User: The target is an HNH domain-containing protein from Variovorax. Each sequence is numbered sequentially along the chain as shown.
Target: MWANLRLRSLRRAACREQGGLCYYCLRLMHGDCTAEHLQARRDGGRDTRENIVATHRLCNSRRHQLFPVEAPEPMAYAILIMLAELAGIDLEDLAQTRPRRISTGPMPS
Starting nanobody: QVQLVETGGGLVQPGGSLRLSCTASGFIDDDDSMTWYRQAPGKQRELVAVISSNGGYKNYTDSVRGRFTISRDNTKNMVYLQMNSLKPEDTAVYYCNVEDSESWGQGTQVTVSS

Structure prediction before any mutation:
Amino acid sequence: MWANLRLRSLRRAACREQGGLCYYCLRLMHGDCTAEHLQARRDGGRDTRENIVATHRLCNSRRHQLFPVEAPEPMAYAILIMLAELAGIDLEDLAQTRPRRISTGPMPS
Amino acid sequence: QVQLVETGGGLVQPGGSLRLSCTASGFIDDDDSMTWYRQAPGKQRELVAVISSNGGYKNYTDSVRGRFTISRDNTKNMVYLQMNSLKPEDTAVYYCNVEDSESWGQGTQVTVSS
């Protein structure tokens, strides 16, 4: 049974508006698109055009795998990905140091 | 509504191979991807592989990349997961699904044990 026809419609619209590019990795989704709430439902987010973007299934999953306790909001996560790529930082390393303190040890080259 | 039947599981030694099959019936949208998930006892269900509706796009979680291959036969409404070089950590119940459908099949048990 289809769980939510409205959400499916919003997902497909988001995919078209994004030109088929994943919200997170900016690569073609090729029909592997899932809906992502910019504001989570538990925080009052609704199924609206302004609140739904499309991502690869694996890219969506990775956000929660990297930050299992409290994942950044989708827009913040997308910005974090972009900044990490520009700085040459491995996002997995950054996620591991984030819960309490940023490491003050020597910066590797 | 979508109905999903998984088959092909079994007991296999490490390094062995299995091929899982998924039969999907009912309403399936032309642009819906199909996924394989797995769930080990006491763990959350995790994504394993995804394939686009036309079979042109495939992707895998890192732990199975290079060992598992997803494929589909749209003339038979079948999706397959070829699992090679199996490891004990691949032990789980495997499920196929469409776009987070609330309908799940019974799954098929894969056990990799020496």
């Amino acid at each position: 049974m289809w769980a939510n026809l409205r959400l499916r419609s919003l997902r497909r619209a988001a995919c078209r508006e994004q030109g088929g590019l994943c919200y997170y990795c900016l690569r073609l989704m090729h029909g592997d698109c899932t809906a992502e709430h910019l504001q989570a439902r538990r925080d009052g987010g609704r199924d609206t055009r302004e609140n739904i973007v499309a991502t690869h299934r694996l890219c969506n999953s990775r956000r929660h795998q990297l930050f299992p306790v409290e994942a950044p909001e989708p827009m913040a996560y997308a910005i974090l990905i972009m900044l990490a790529e520009l700085a040459g930082i491995d996002l997995e390393d950054l996620a591991q140091t984030r819960p309490r303190r940023i490491s003050t040890g020597p910066m590797p080259s | 509504q979508v109905q999903l039947v998984e088959t092909g599981g079994g007991l296999v030694q490490p390094g062995g191979s299995l091929r899982l099959s998924c039969t999907a019936s009912g309403f399936i949208d032309d642009d819906d991807s199909m996924t394989w998930y797995r769930q080990a006892p006491g763990k959350q269900r995790e994504l394993v592989a995804v394939i686009s509706s036309n079979g042109g796009y495939k992707n895998y979680t890192d732990s199975v990349r290079g060992r598992f291959t997803i494929s589909r036969d749209n003339t038979k409404n079948m999706v397959y997961l070829q699992m090679n070089s199996l490891k004990p950590e691949d032990t789980a119940v495997y499920y196929c699904n469409v776009e987070d459908s609330e309908s799940w099949g019974q799954g098929t048990q894969v056990t990799v044990s020496s």

Advisor: Every structure and every verdict on binding here is computed, not measured, so take each as a prediction.

User: The first candidate combines F27L, S33K and Y57S. F27 and S33 are in CDR1: F27 has no steady target contact, and S33 only grazes the target's G31 and D32. Y57, in CDR2, packs against the target's H30, D32 and H56 and hydrogen-bonds to H56. How does it fare?

Advisor: It is predicted to bind worse, so the start remains the incumbent. The model finds no reliable placement for the new side chains. Y57S probably hurts, since serine has no aromatic ring to pack there, but the three mutations are not separated.

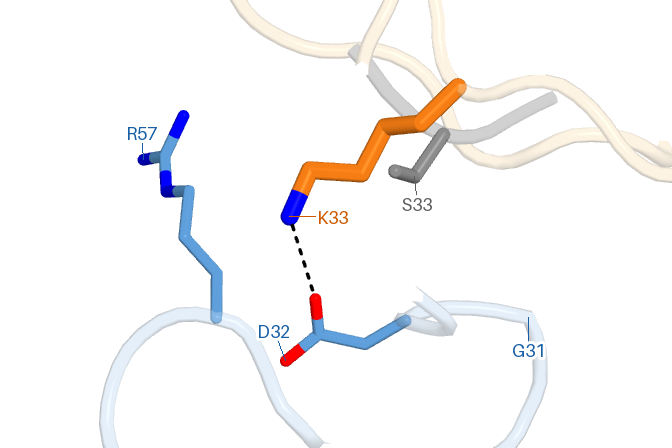
Close-up of S33K, with the old side chain in gray, the new one in orange and the target's G31, D32 and R57 in blue. Here and below, any dashes link polar atoms that lie close in one sampled model; the text counts only contacts that most of the models share.

User: Next is S52N alone. S52, in CDR2, makes only slight contact with the target's H30.

Advisor: This candidate is predicted to bind better and becomes the incumbent. The N52 side chain hydrogen-bonds to the backbone of the target's H30, and the binder's D32 gains a salt bridge with the target's R12. Asparagine's longer, polar side chain likely reaches what serine could not.

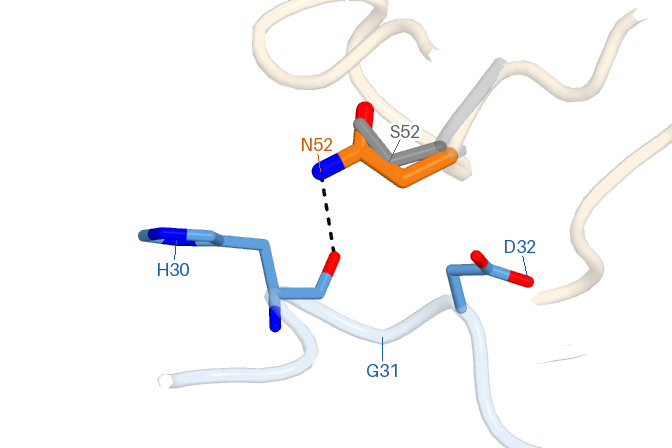
Close-up of S52N beside the target's H30, G31 and D32.

User: With S52N kept, what about S33E by itself? S33 lightly touches the target's G31 and R57.

Advisor: The predicted effect is strongly negative, and the incumbent stays. No trustworthy arrangement emerges for E33. An acid here could pair with the target's R57 but might also be repelled by its D32; the contacts cannot settle which matters.

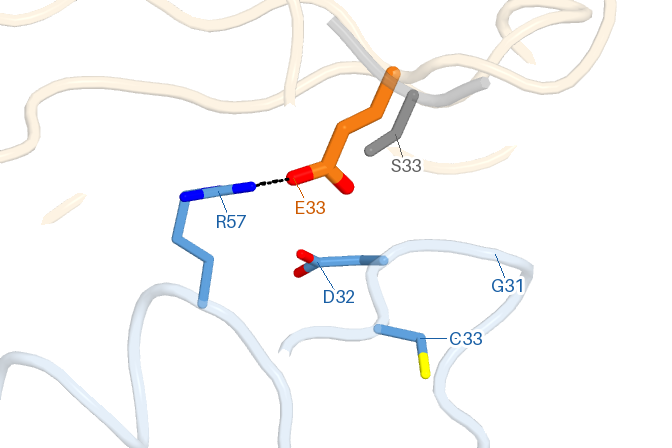
Close-up of S33E beside the target's G31, D32, C33 and R57.

User: Another candidate joins N52S + K58T + E102D. N52 holds that hydrogen bond to the backbone of H30. K58, also in CDR2, has no steady contact, and E102, in CDR3, lightly touches the target's A3 and N4.

Advisor: It comes out behind in the prediction, so N52, K58 and E102 all stay. S52 falls back to slight contact with H30 and G31, while T58 and D102 hold nothing steadily. The binder's D31 now packs against the target's R12, but its D32 loses the salt bridge there. Losing the asparagine's hydrogen bond is a likely contributor, though not an isolated one.

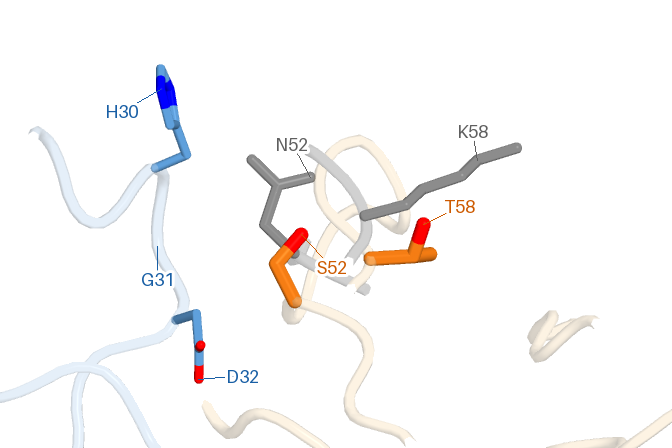
Close-up of N52S and K58T beside the target's H30, G31 and D32.

User: Consider D29F alone. D29, in CDR1, forms salt bridges with the target's R8 and R12.

Advisor: Predicted binding is about the same, and the incumbent is retained. F29 has no steady contact, but the binder's D31 picks up a salt bridge with R8. That new charge pair may offset the lost ones.

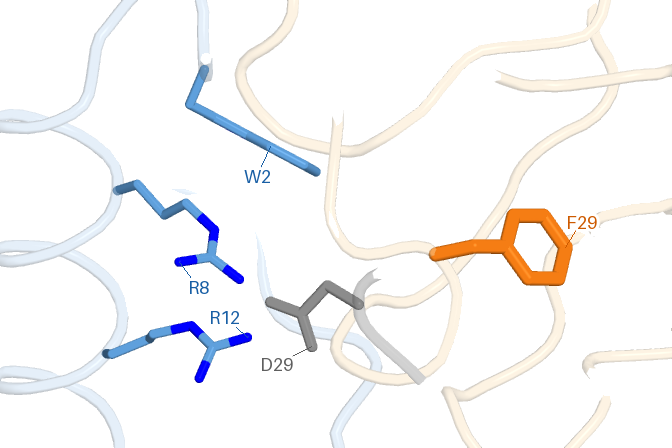
Close-up of D29F beside the target's W2, R8 and R12.

User: And D29E at the same position, which keeps the negative charge?

Advisor: Again there is essentially no predicted change, and D29 stays for now. E29 keeps both salt bridges and also packs on R8, while the binder's D100 gains a salt bridge with the target's R57. Preserving the charge probably explains why so little is lost.

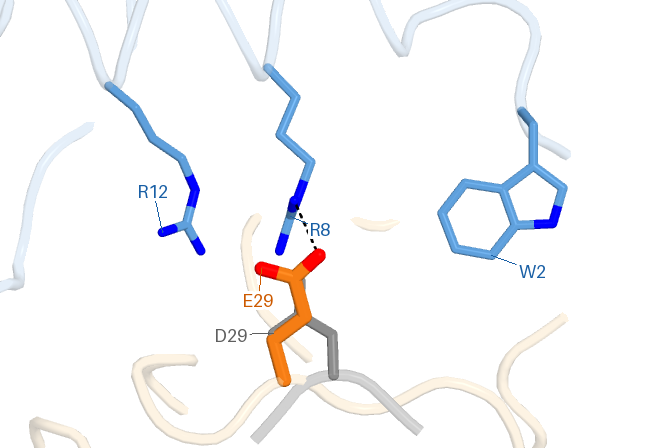
Close-up of D29E beside the target's W2, R8 and R12.

User: Now three CDR2 mutations together: V50P + N52I + Y57D. V50 packs on the target's D32, N52 hydrogen-bonds to the backbone of H30, and Y57 packs against H30, D32 and H56.

Advisor: This candidate is predicted to bind far worse, and the incumbent is unchanged. None of the three new residues settles into a dependable position. Isoleucine's side chain cannot hydrogen-bond as asparagine's does, which may be part of the problem, but the damage cannot be assigned to one mutation.

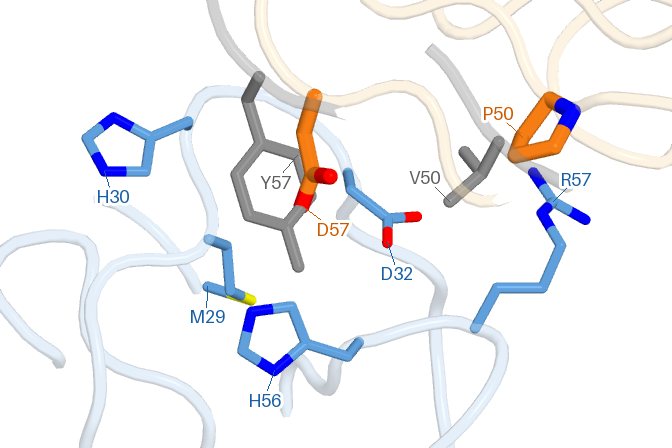
Close-up of Y57D and V50P beside the target's M29, H30, D32, H56 and R57.

User: What about D29N + D32P + D100F? D29 bridges to the target's R8 and R12, the binder's D32 to R12, and D100, in CDR3, to R11.

Advisor: It is predicted to destabilize the complex severely, so all three aspartates remain. The model cannot place the replacements with confidence. The candidate removes three negative charges facing arginines, a plausible reason for the fall even though D29F alone is tolerated.

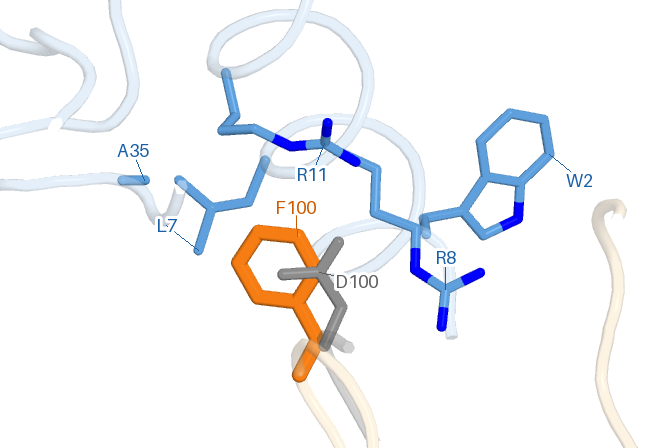
Close-up of D100F beside the target's W2, L7, R8, R11 and A35.

User: The next candidate is D29E + S33E + E99Q. D29 has its two salt bridges, S33 barely meets G31 and R57, and E99, in CDR3, packs on the target's R11 and forms a salt bridge with it.

Advisor: This one comes out ahead in the prediction, and all three mutations join the incumbent. E29 keeps its salt bridges and packs on R8. E33 packs on and bridges to R57, despite sitting near the like-charged D32 of the target. Q99 still packs on R11; its side chain hydrogen-bonds to the backbone of the target's C33, and its own backbone hydrogen-bonds to R57.

Elsewhere, F27 packs on L5, the binder's D31 bridges to R11, and L47 packs on S61, while the binder's D32 and D100 lose their bridges to R12 and R11. D29E alone is neutral and S33E alone is far worse, so the gain probably depends on E99Q or on the combination.

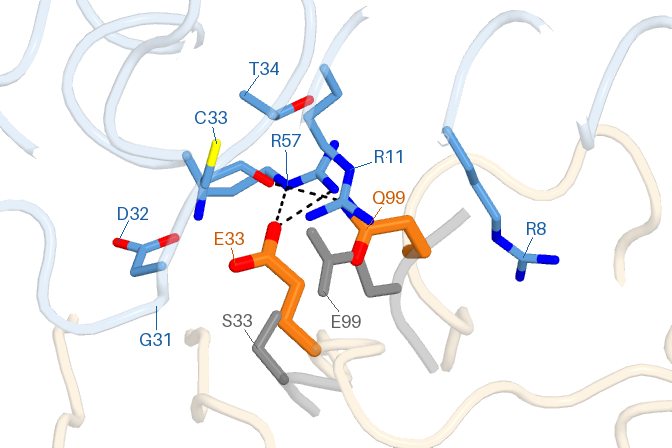
Close-up of E99Q and S33E beside the target's R8, R11, G31, D32, C33, T34 and R57.

User: From that incumbent, try E33D + V50A + D100E. E33 has its R57 salt bridge, V50 packs on the target's D32 and R57, and D100 hydrogen-bonds to T34 and bridges to R57.

Advisor: Predicted binding is far worse, and the incumbent holds. No credible placement appears for the new side chains. Both acidic swaps keep their charge, so altered side-chain size is the likelier difficulty, whichever position is responsible.

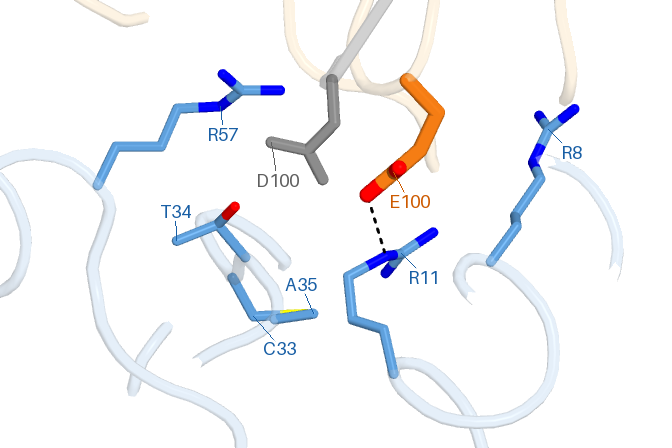
Close-up of D100E beside the target's R8, R11, C33, T34, A35 and R57.

User: How about F27W + D31M + V98L? F27 packs on the target's L5 and R8, D31 in CDR1 bridges to R11 and R12, and V98 in CDR3 only brushes R8.

Advisor: It falls far behind in the prediction, so these mutations are dropped. The modelled interface is too uncertain to assign new contacts. Methionine is uncharged and cannot replace D31's salt bridges, which may account for some of the loss.

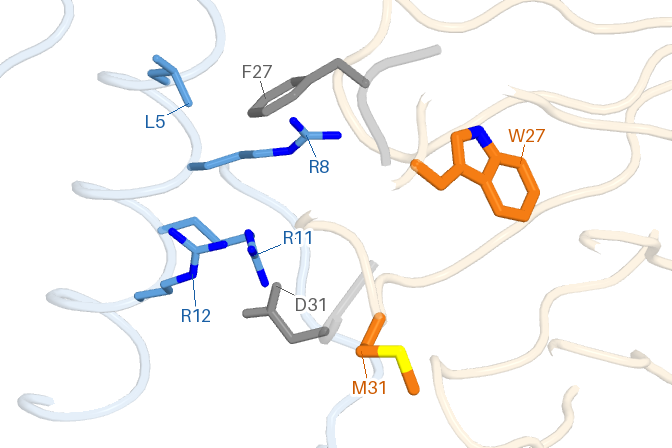
Close-up of F27W and D31M, laid onto the earlier design's pose, beside the target's L5, R8, R11 and R12.

User: Then D31N + Y57G + Q99R. D31 still bridges to R11 and R12, Y57 packs against H30, D32 and H56, and Q99 has its packing on R11 and hydrogen bonds involving C33 and R57.

Advisor: The candidate is predicted to impair binding badly, and the incumbent stands. The three replacements have no reliable modelled contacts. R99 would bring positive charge toward the target's own R11 and R57, so repulsion is a reasonable suspicion, but it is not tested alone.

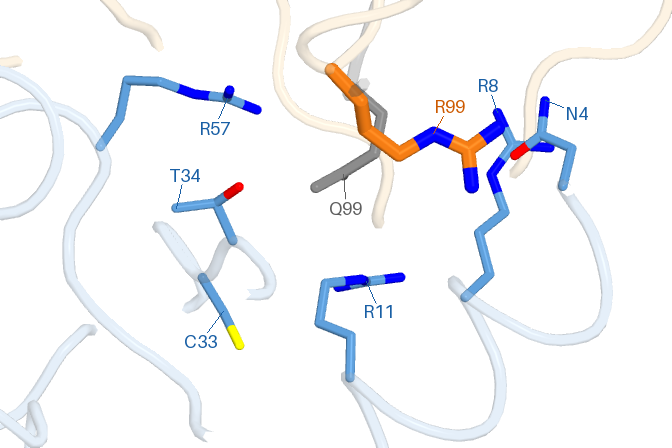
Close-up of Q99R, laid onto the earlier design's pose, beside the target's N4, R8, R11, C33, T34 and R57.

User: What of D31W + D32T + E33S, all in CDR1? D31 bridges to R11 and R12, the binder's D32 to R8, and E33 to R57.

Advisor: The predicted effect is strongly negative; the acidic trio stays. The model gives no firm position for W31, T32 or S33. Removing three adjacent negative charges that face arginines likely weakens the attraction, although their separate shares are unknown.

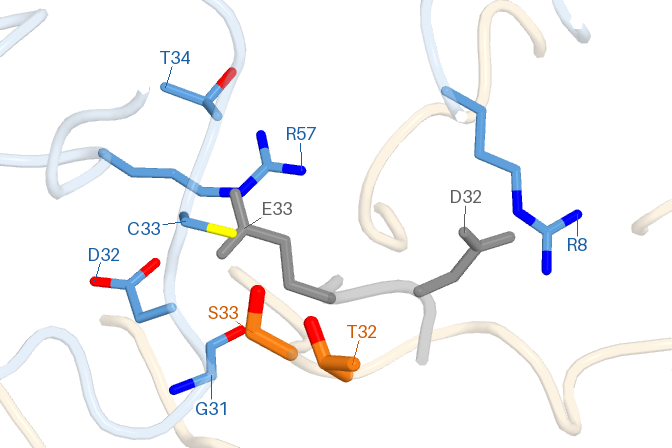
Close-up of E33S and D32T beside the target's R8, G31, D32, C33, T34 and R57.

User: Next, F27V + G56N + S101N. F27 packs on L5 and R8; G56 in CDR2 and S101 in CDR3 have no steady target contact.

Advisor: It is predicted to improve binding, and all three mutations are carried forward. V27 keeps only slight contact with R8, N56 grazes H30, and N101 still touches nothing steadily. E33 now also packs on the target's D32. These small changes do not clearly explain the gain, and no single mutation can claim it.

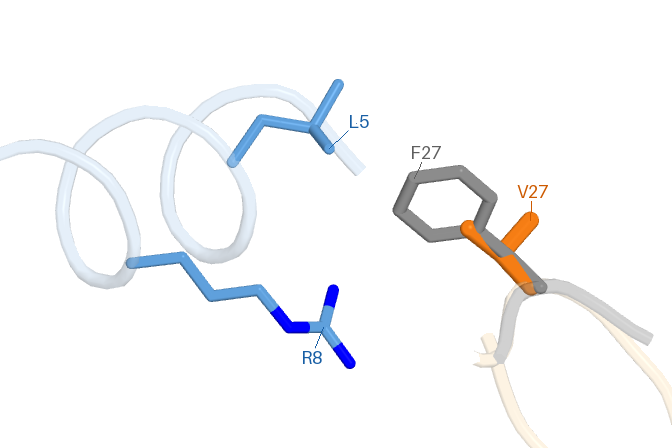
Close-up of F27V beside the target's L5 and R8.

User: Against this incumbent, consider D31E + D32M + D100E. D31 bridges to R11 and R12, the binder's D32 to R8, and D100 bridges to R57 and hydrogen-bonds to T34.

Advisor: It is predicted to bind far worse, so the aspartates remain. The whole pose shifts. E31 only skims R12, and M32 has no steady contact. E100 packs on L7 and R8, bridges to R8 and R11, and uses its backbone to hydrogen-bond to N4.

The binder's E29 bridges to R8, and its T35 and Y37 hydrogen-bond to R57. Meanwhile L47 loses S61, Y57 loses H56, and Q99 loses its backbone hydrogen bond to R57. Uncharged M32 cannot pair with R8, a probable cost that the new contacts do not appear to cover.

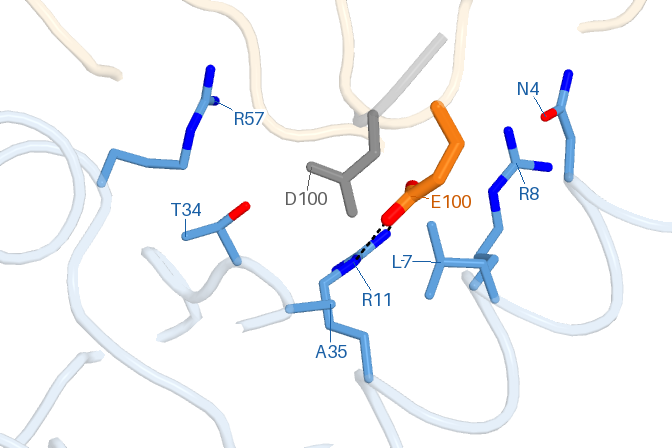
Close-up of D100E beside the target's N4, L7, R8, R11, T34, A35 and R57.

User: Would D31E + D32E + D100N do better by keeping acids at two of those positions?

Advisor: No, it too is predicted to be far worse, and the incumbent remains. No new contact can be assigned with confidence. N100 is neutral and cannot form D100's salt bridge with R57, a possible reason, but the two longer acids may matter as well.

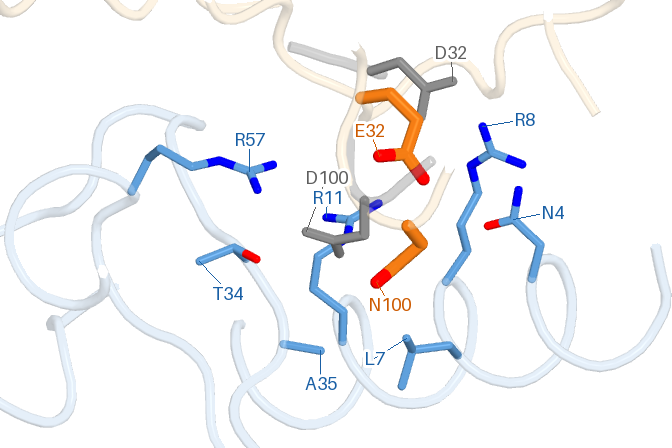
Close-up of D100N and D32E, laid onto the earlier design's pose, beside the target's N4, L7, R8, R11, T34, A35 and R57.

User: What does E33S + Q99E + E102D do? E33 packs on D32 and R57 and bridges to R57, Q99 packs on R11 and takes part in hydrogen bonds with C33 and R57, and E102 bridges to the target's R41.

Advisor: It lands far behind in the prediction, so E33, Q99 and E102 stay. S33 makes only light contact with G31, D32 and R57, and D102 merely touches N4. E99 packs on R11, T34 and R57, with salt bridges to both arginines and a hydrogen bond to T34.

E29 also bridges to R8, N59 packs on L58, and D100 swaps its R57 and T34 contacts for a salt bridge with R11; V50 no longer packs on R57. Loss of E33's charge may contribute, but the many new contacts leave the size of the drop unexplained.

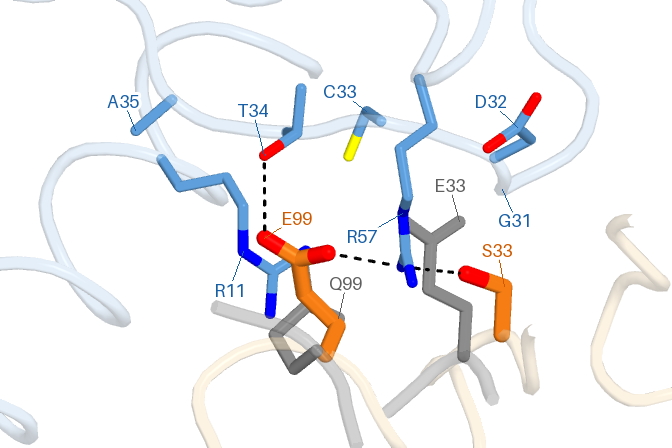
Close-up of Q99E and E33S beside the target's R11, G31, D32, C33, T34, A35 and R57.

User: And D32Y + Y57L + D100S? The binder's D32 bridges to R8, Y57 packs against H30, D32 and H56, and D100 contacts T34 and R57.

Advisor: This candidate is predicted to destabilize the complex heavily, and the incumbent is kept. Its new side chains have no dependable placement. Two arginine-facing acids become uncharged, a likely contributor, while leucine also removes Y57's aromatic ring.

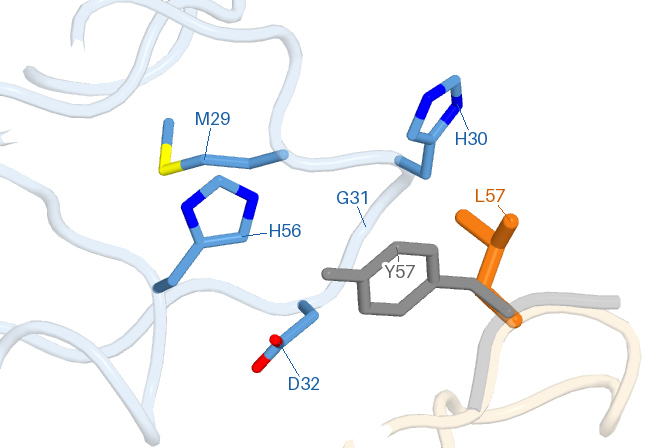
Close-up of Y57L, laid onto the earlier design's pose, beside the target's M29, H30, G31, D32 and H56.

User: Consider D31Q + T35Y + N52G. D31 bridges to R11 and R12, T35 in CDR1 packs on R57, and N52 packs on G31 and hydrogen-bonds to the backbone of H30.

Advisor: Predicted binding is again far worse, and the incumbent is unchanged. The model cannot anchor the replacements. Glycine has no side chain with which to make N52's hydrogen bond, so that loss may contribute alongside the other two mutations.

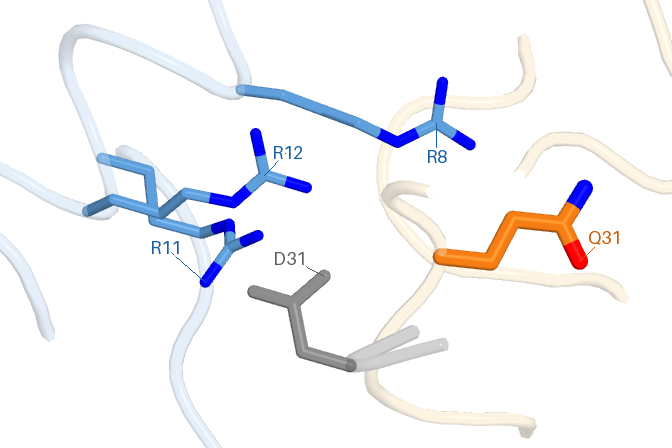
Close-up of D31Q, laid onto the earlier design's pose, beside the target's R8, R11 and R12.

User: Which design is best overall, then?

Advisor: It is the incumbent carrying F27V, D29E, S33E, S52N, G56N, E99Q and S101N. It is predicted to bind far better than the start, with a confidently modelled interface, though whether it really binds is unknown.
Best design: QVQLVETGGGLVQPGGSLRLSCTASGVIEDDDEMTWYRQAPGKQRELVAVINSNGNYKNYTDSVRGRFTISRDNTKNMVYLQMNSLKPEDTAVYYCNVQDNESWGQGTQVTVSS

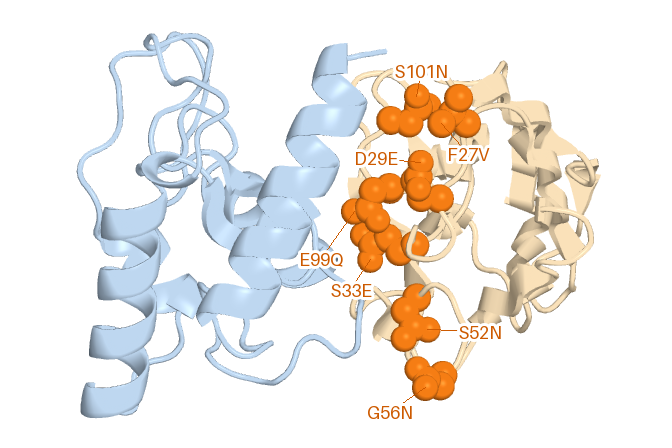
The whole final complex, with the target in pale blue, the binder in pale orange and the side chains that differ from the start as orange spheres.

User: What does this target want from a binder?

Advisor: The predictions favor acids facing its arginines. In the best design, the binder's E29, D31, D32, E33 and D100 meet R8, R11, R12 and R57, while E102 reaches R41. Candidates that change D31, D32 or D100 are all predicted to be far worse, even when glutamate replaces aspartate, so length may matter as well as charge. Those changes always come in groups, however. Position 29 is more forgiving: aspartate, glutamate and phenylalanine score alike when changed alone.

Context matters at position 33. Glutamate is unfavorable alone in the earlier background but belongs to the best design, where candidates that replace it do badly.

Around the target's H30, G31 and D32, the clearest single lesson is N52, whose side chain hydrogen-bonds to the backbone of H30. Y57 adds an aromatic ring, and every candidate replacing it is predicted to be worse, always with other mutations present. V50 offers compact hydrophobic packing, and candidates with proline or alanine there also lose. L47 packs on R57, L58 and S61 but is never varied. At position 99, the polar glutamine is favored within its combination.

What to avoid, on these predictions, is stripping away the arginine-facing acids, losing the N52 side chain or the Y57 ring, and placing positive charge at 33 or 99. That last warning is tentative, since S33K and Q99R appear only in combinations. Nor is counting contacts enough: some candidates gain salt bridges and still come out far behind.